# Mutating a nanobody against a zebrafish PH domain

The target is the PH domain of pleckstrin homology domain-containing family J member 1 from Danio rerio.

Target sequence: PTQRAAELGMRGPKKGDVVKKRFVKLIVNFLFYFRTDEDEPIGALLLEQCRVEREDLQVFSIVFLDEAERKYLFECDSQEQCAEWIDAIIKASY

Starting nanobody, numbered sequentially along the chain: QVQLQESGGGLVQAGGSLRLSCAASGSKKVPSFMGWYRQAPGKQREFVAISFHGETYYAGSVKGRFTISRDNAKNTVYLQMNSLEPEDTAVYYCNVLIGNQFYWGQGTQVTVSA

In silico complex, binder last:
């Protein structure tokens, strides 16, 4: 079904957040992220009222359209992987 | 092996109520995420209600009518569906996250007649 998973670089929206490796899983309209060596999710993003932006050849972001305009940044391992993740998230956010 | 058993679906008249249950067995771990999705014929599967880290989330179309709850001792999630409308007709799927693995139930049919 509508699942996708990979290790990606991920940066949260808060000042001072840095890119860290996360195991990222897409399930229907949720994006879950984990520390790469742990079973428990660190958090989840509900893909509603958000947009996906291409930041670079291998970098995309998800921007939530709430008052804080939270922005999460993701670094992929290839241009193709980035394109595939962008497409999947756009479809999941509908 | 983790197995999900959904129950509680059926035929009900508009305005009626149903309570869905989904019991997870075969794991010592408590699910960190439990939720309900639904799929009507010819439509994409859509989120209905989610319980994650003590928070609940509802699709706009069901907010105020549906209530998700969970019993961690039984590894069971419930969906209380009130004021049902024909547009709620769908197969309802339980979805859980145990460790880093997602599991889906086989689905239970809910049919709401006018």
């Amino acid at each position: 079904p509508t699942q996708r998973a990979a290790e990606l670089g991920m940066r949260g929206p808060k000042k001072g957040d840095v890119v860290k490796k996360r195991f990222v899983k897409l399930i229907v309209n949720f994006l879950f992220y984990f520390r790469t060596d742990e079973d428990e999710p660190i958090g989840a993003l509900l893909l509603e009222q958000c947009r996906v932006e291409r930041e670079d050849l291998q970098v995309f972001s998800i921007v939530f359209l709430d008052e804080a305009e939270r922005k999460y940044l993701f670094e992929c391992d290839s241009q193709e992987q980035c394109a595939e993740w962008i497409d999947a998230i756009i479809k999941a956010s509908y | 092996q983790v197995q999900l058993q959904e129950s509680g679906g059926g035929l009900v008249q508009a305005g009626g109520s149903l309570r869905l249950s989904c019991a997870a067995s075969g794991s010592k771990k408590v699910p960190s995420f439990m939720g309900w999705y639904r799929q009507a014929p010819g439509k994409q599967r859509e989120f209905v209600a989610i319980s994650f880290h003590g928070e609940t989330y509802y699709a706009g179309s069901v907010k105020g009518r549906f209530t998700i709850s969970r019993d961690n001792a039984k590894n069971t999630v419930y969906l209380q569906m009130n004021s049902l409308e024909p547009e709620d007709t769908a197969v309802y799927y339980c979805n859980v996250l145990i460790g880093n693995q997602f599991y889906w139930g086989q689905g239970t049919q809910v049919t709401v007649s006018a």

Every structure and change in binding described here is a computed prediction, not a measurement.

Candidate 1. K29R/I50R/F52Y changes binder K29, which forms a salt bridge with target D39, I50, which rests on target F30, and F52, which covers target F32, P41, G43 and A44. The combination is a predicted loss for binding. The variant cannot be placed reliably, but adding charge and a hydroxyl against a nonpolar surface may be costly.

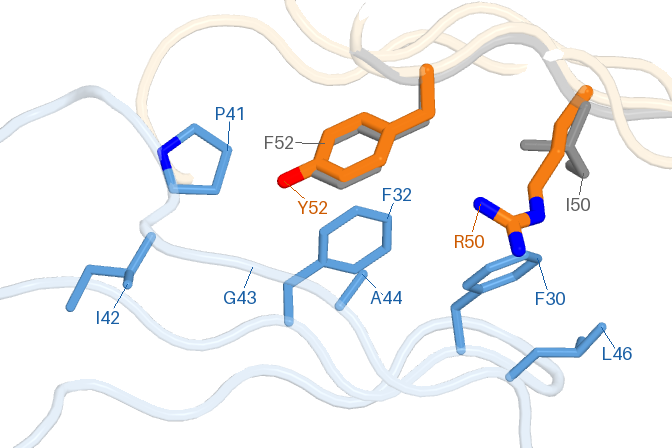
F52Y and I50R, overlaid on the earlier pose near target F30, F32 and P41, with old side chains gray, new ones orange and target residues blue. Here and below, any dashes link polar atoms that lie close in one sampled model; the discussion ignores those that don't recur across predictions.

Candidate 2. F102M replaces the binder's CDR3 ring that lies against target K25, I27 and F32. The variant shows reduced predicted binding. Its position is uncertain; perhaps this design needs the rigid ring to steady the loop.

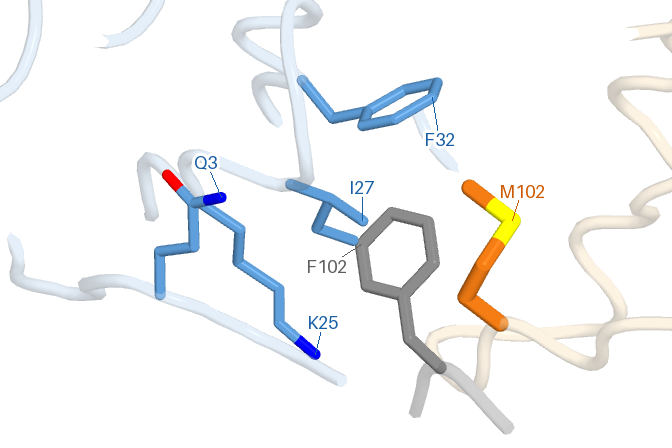
F102M with target K25, I27 and F32.

Candidate 3. F33W/L97S alters binder F33, which meets target F32, and L97, which touches target F34 and P41. The pair weakens binding in the prediction. No dependable contacts emerge. Tryptophan could crowd the site, or serine could leave nonpolar surface uncovered.

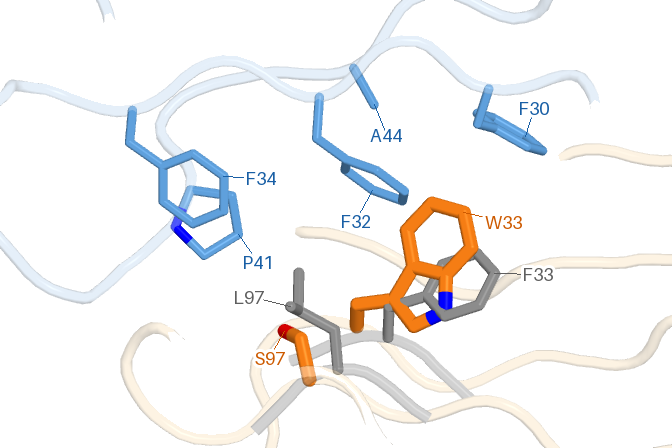
F33W and L97S with target F32, F34 and P41.

Candidate 4. L97F/G99I/F102Y enlarges the binder's L97 (on target F34 and P41), G99 (grazing target F34, D39 and P41) and F102 (on target K25, I27 and F32). Predicted affinity after these mutations is reduced. The geometry is unresolved, so crowding in CDR3 is only a possibility.

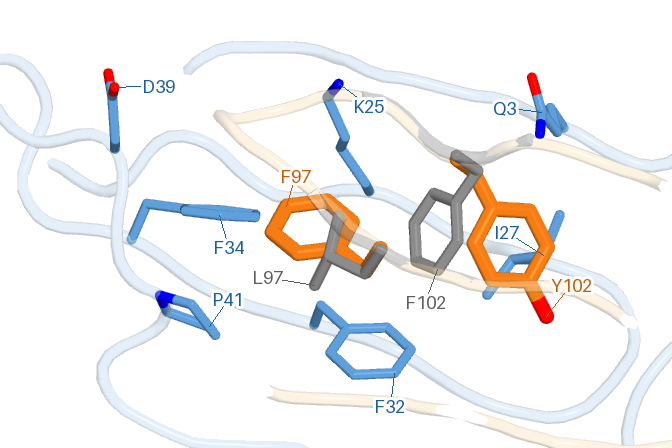
F102Y and L97F, overlaid on the earlier pose near target I27, F32 and F34.

Candidate 5. I50M/G99R/F102A changes binder I50, on target F30, the lightly touching G99, and F102, on target K25, I27 and F32. Swapped into the running best, still the starting design, it is predicted to impair binding. Alanine removes most of a packing side chain, but with several mutations and no clear placement the cause stays open.

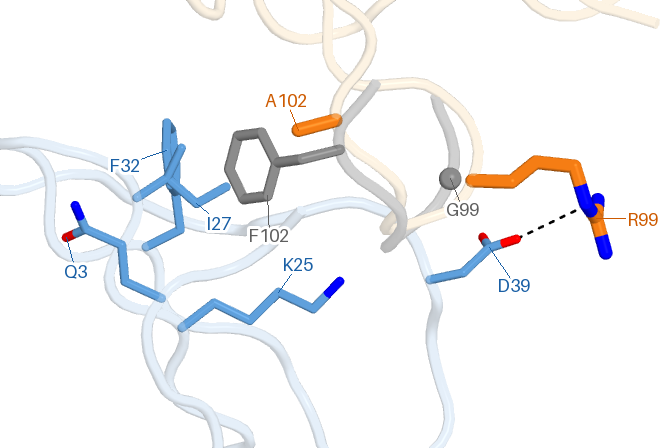
F102A and G99R with target I27, F32 and D39.

Candidate 6. E55R/N100R replaces binder E55, which has no lasting target contact, and N100, which touches target F34 and makes a backbone hydrogen bond with target K25. The predicted interaction benefits, and this becomes the running best. R100 keeps those contacts and reaches target F23 and D39, forming a salt bridge with D39 and hydrogen bonds to the backbone of target R35, T36 and E38. Arginine's long stem and multiple donors seem well suited to this acidic loop. R55 stays clear of the target, although its contribution is not tested separately.

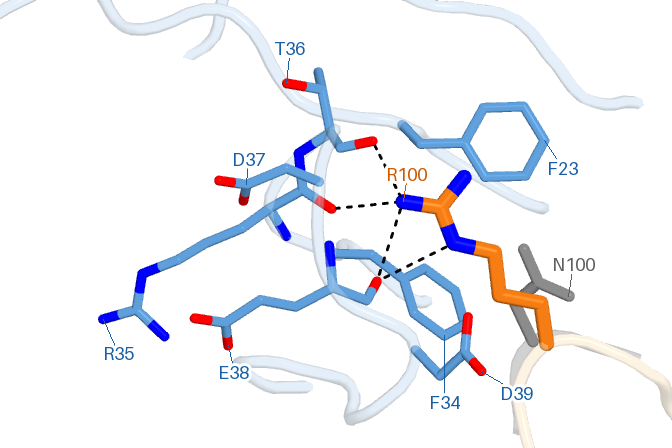
N100R with target F23, F34 and the R35 to D39 loop.

Candidate 7. L97F alone puts a ring in place of the binder leucine touching target F34 and P41. It is a computed loss for binding. No trustworthy arrangement results; phenylalanine may be the wrong size or shape here.

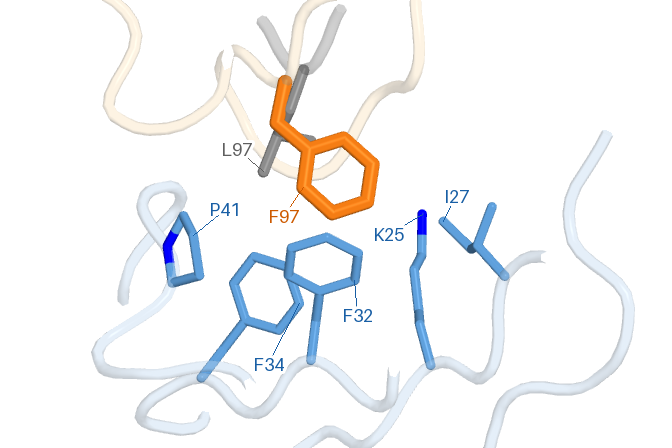
L97F with target F32, F34 and P41.

Candidate 8. S32A/F33Y/R100Y changes binder S32, on target P41, F33, on target F32, and R100, which engages the target's acidic loop. The variant shows greatly reduced predicted binding. Its contacts cannot be trusted, but losing arginine's hydrogen bonds and charge is a plausible contributor.

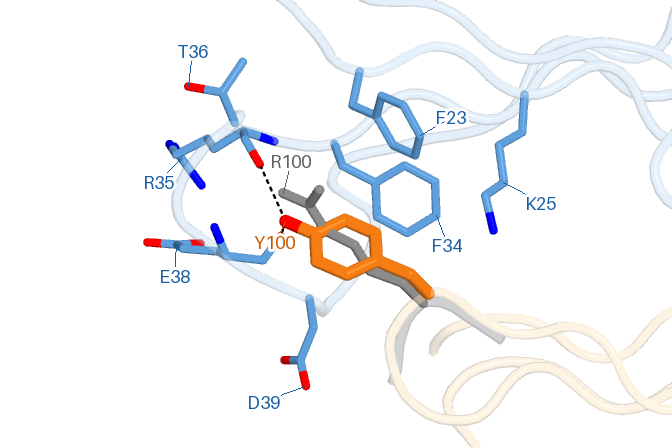
R100Y with target F23, F34, R35, T36, E38 and D39.

Candidate 9. S32A/G99F/R100K again changes binder S32, on target P41, and the loop-binding R100, along with G99, which brushes target F34 and D39. The set weakens modelled binding, and the complex is poorly defined. Lysine keeps the charge but lacks arginine's spread of donors, though either accompanying mutation could be responsible.

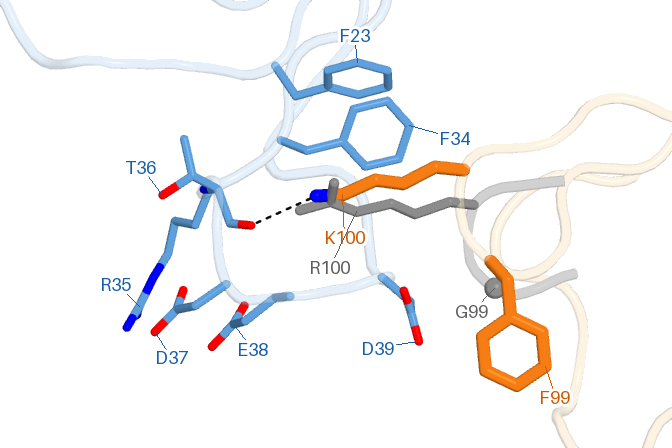
R100K and G99F with target F34 and the R35 to D39 loop.

Candidate 10. S32G/L97I alters binder S32 and L97, both touching target P41, with L97 also on target F34. Predicted affinity afterwards is sharply reduced. There are no reliable contacts to explain this. Glycine may loosen CDR1, or isoleucine's branch near the backbone may fit poorly.

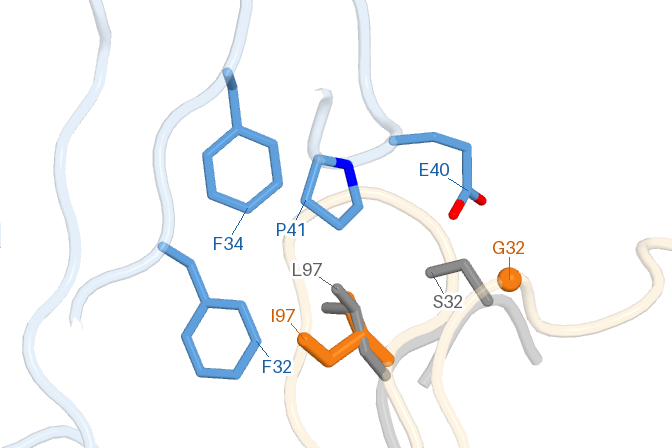
L97I and S32G with target F32, F34 and P41.

Candidate 11. F102M returns, now alongside R55 and R100, replacing the binder ring on target K25, I27 and F32. Swapped into the running best, it gives a large predicted boost to binding and is carried forward. M102 keeps target I27 and F32 but leaves K25. Binder F33 gains target F30, and binder Y37 hydrogen bonds to target N29, while binder L97 loses target P41 and R100 loses its salt bridge. Given the opposite result in candidate 2, flexible methionine may let the interface resettle only once the earlier arginine mutations are present.

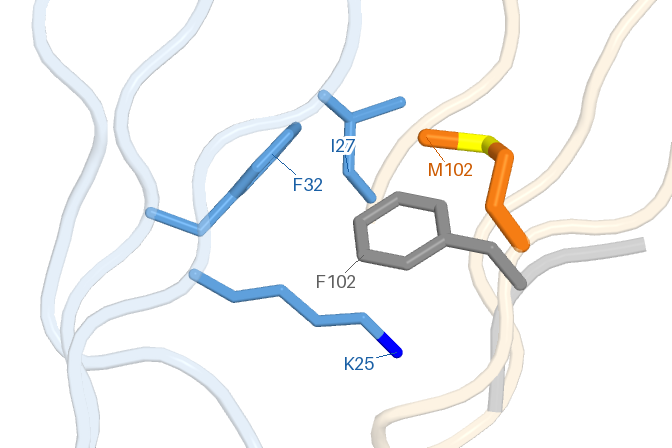
F102M with target K25, I27 and F32.

Candidate 12. R100Y alone replaces the binder arginine that touches target F23, F34 and D39 and hydrogen bonds to K25 and the loop backbone. The predicted interaction suffers greatly. Y100 keeps that packing and the bonds to target K25 and E38, but loses those to target R35 and T36. Binder L97 regains target P41, while binder F52 loses target F32. Filling the space is apparently insufficient without arginine's donors and charge.

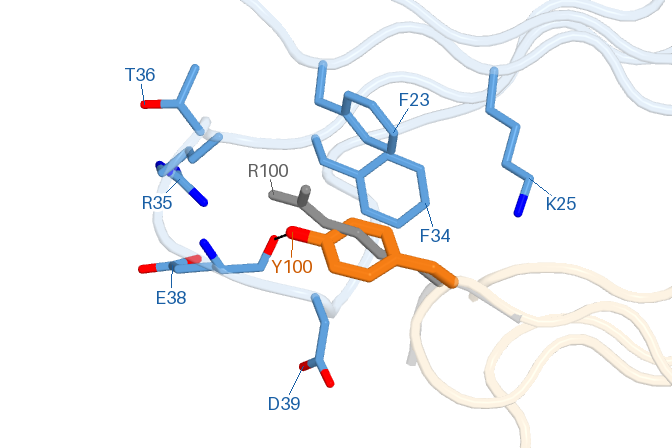
R100Y with target F23, K25, F34, R35, T36 and E38.

Candidate 13. L97D/M102A changes binder L97, now on target F32, and M102, on target I27 and F32. It is a large predicted loss for binding. The binder finds no convincing placement, probably because these mutations strip nonpolar packing and put a charge beside an aromatic surface.

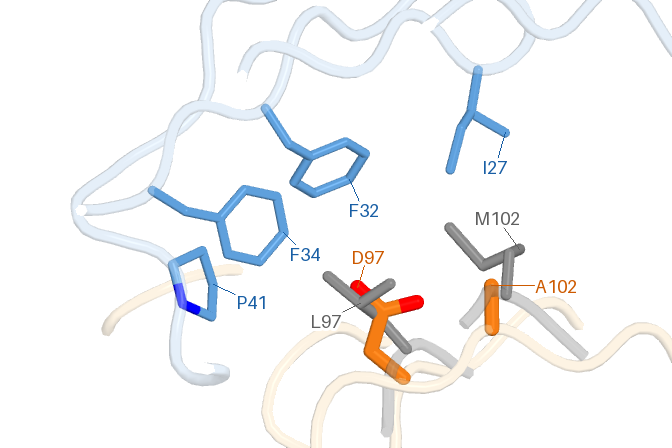
M102A and L97D, overlaid on the earlier pose near target I27, F32 and F34.

Candidate 14. K29Y/F33K/F52Y replaces binder K29, now only skimming target D39, F33, on target F30 and F32, and F52, on target F32, P41, G43 and A44. The variant shows much lower predicted binding. The structure is uncertain, but lysine seems a poor partner for the target's phenylalanines, and F52Y also appeared in candidate 1.

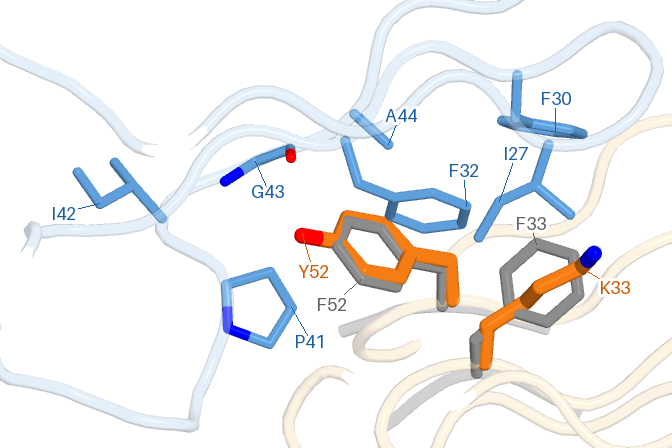
F52Y and F33K with target F30, F32, P41 and A44.

Candidate 15. K29S/V30A/G99R changes binder K29, marginally touching target D39, V30, without a stable contact, and G99, grazing target F34 and D39. The set improves predicted binding and becomes the running best. S29 and A30 make no persistent contact, while R99 lies against target D39. Binder S32 and H53 gain hydrogen bonds to target E40, and L97 regains target F34, although S32 leaves target P41 and F52 leaves target F32. Positive charge near the acidic loop may help, or the smaller residues may let CDR1 settle. G99R also appeared in candidate 5, so it does not guarantee a gain.

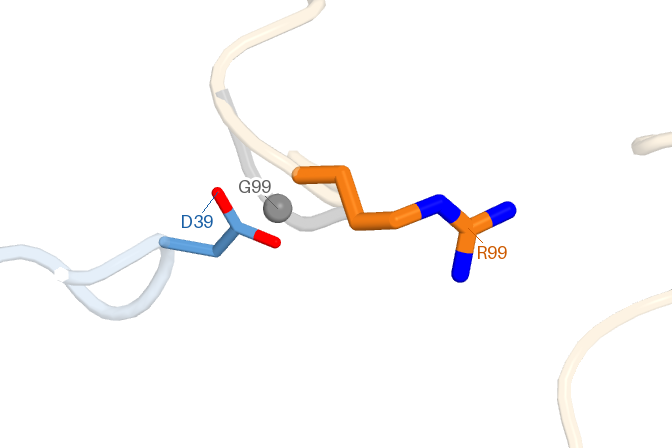
G99R with target D39.

Candidate 16. H53Y replaces the binder histidine that hydrogen bonds to target E40. Predicted affinity after H53Y is reduced. Y53 keeps that bond and adds packing and a backbone hydrogen bond with target P41. However, binder S32 trades its bond to target E40 for contact with P41, and binder L97 loses target F34 and P41. The larger ring probably gains its contacts at its neighbours' expense.

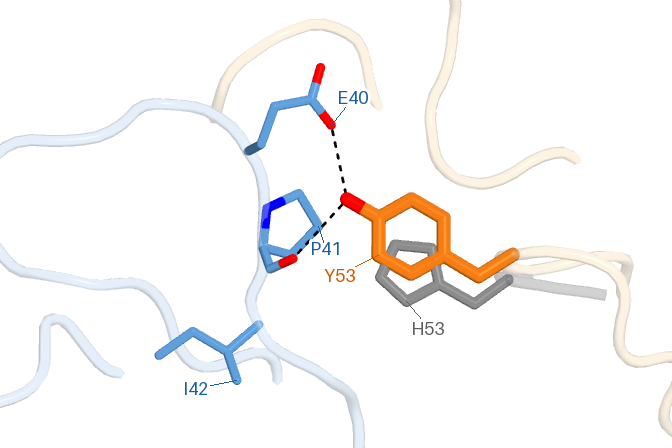
H53Y with target E40, P41 and I42.

The overall best is candidate 15, carrying K29S/V30A/E55R/G99R/N100R/F102M. It is predicted to bind far better than the starting design, with moderate confidence in the modelled interface.

Final sequence: QVQLQESGGGLVQAGGSLRLSCAASGSKSAPSFMGWYRQAPGKQREFVAISFHGRTYYAGSVKGRFTISRDNAKNTVYLQMNSLEPEDTAVYYCNVLIRRQMYWGQGTQVTVSA

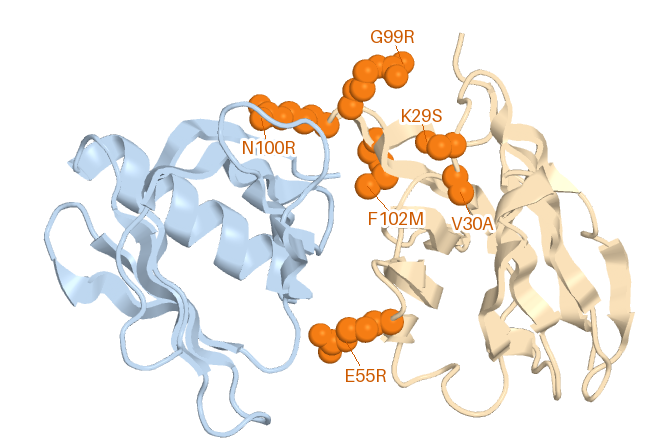
The final complex, with the target pale blue, the binder pale orange and the side chains that differ from the start as orange spheres.

The predictions favor nonpolar cover for the target's exposed strands. Binder F33, I50, L97 and M102 lie over target I27, F30, F32 and F34, and binder F52 covers target P41, G43 and A44. Methionine is preferred at 102 only in the later background. Framework residues Y37, F47 and W104, never mutated here, extend the interface over target V28, N29 and L46.

At the target's acidic loop, the predictions favor hydrogen bond donors and positive charge. Binder R100 matters most clearly, bonding to the loop backbone and regaining its salt bridge with target D39 in the final model. Binder R99 sits beside it, while S32 and H53 bond to target E40.

The single mutations to avoid are tyrosine at binder 100 or 53 and phenylalanine at 97. Charged or polar residues at 33, 50, 52 and 97, and alanine at 102, also look unfavorable, although they were tried only in combinations.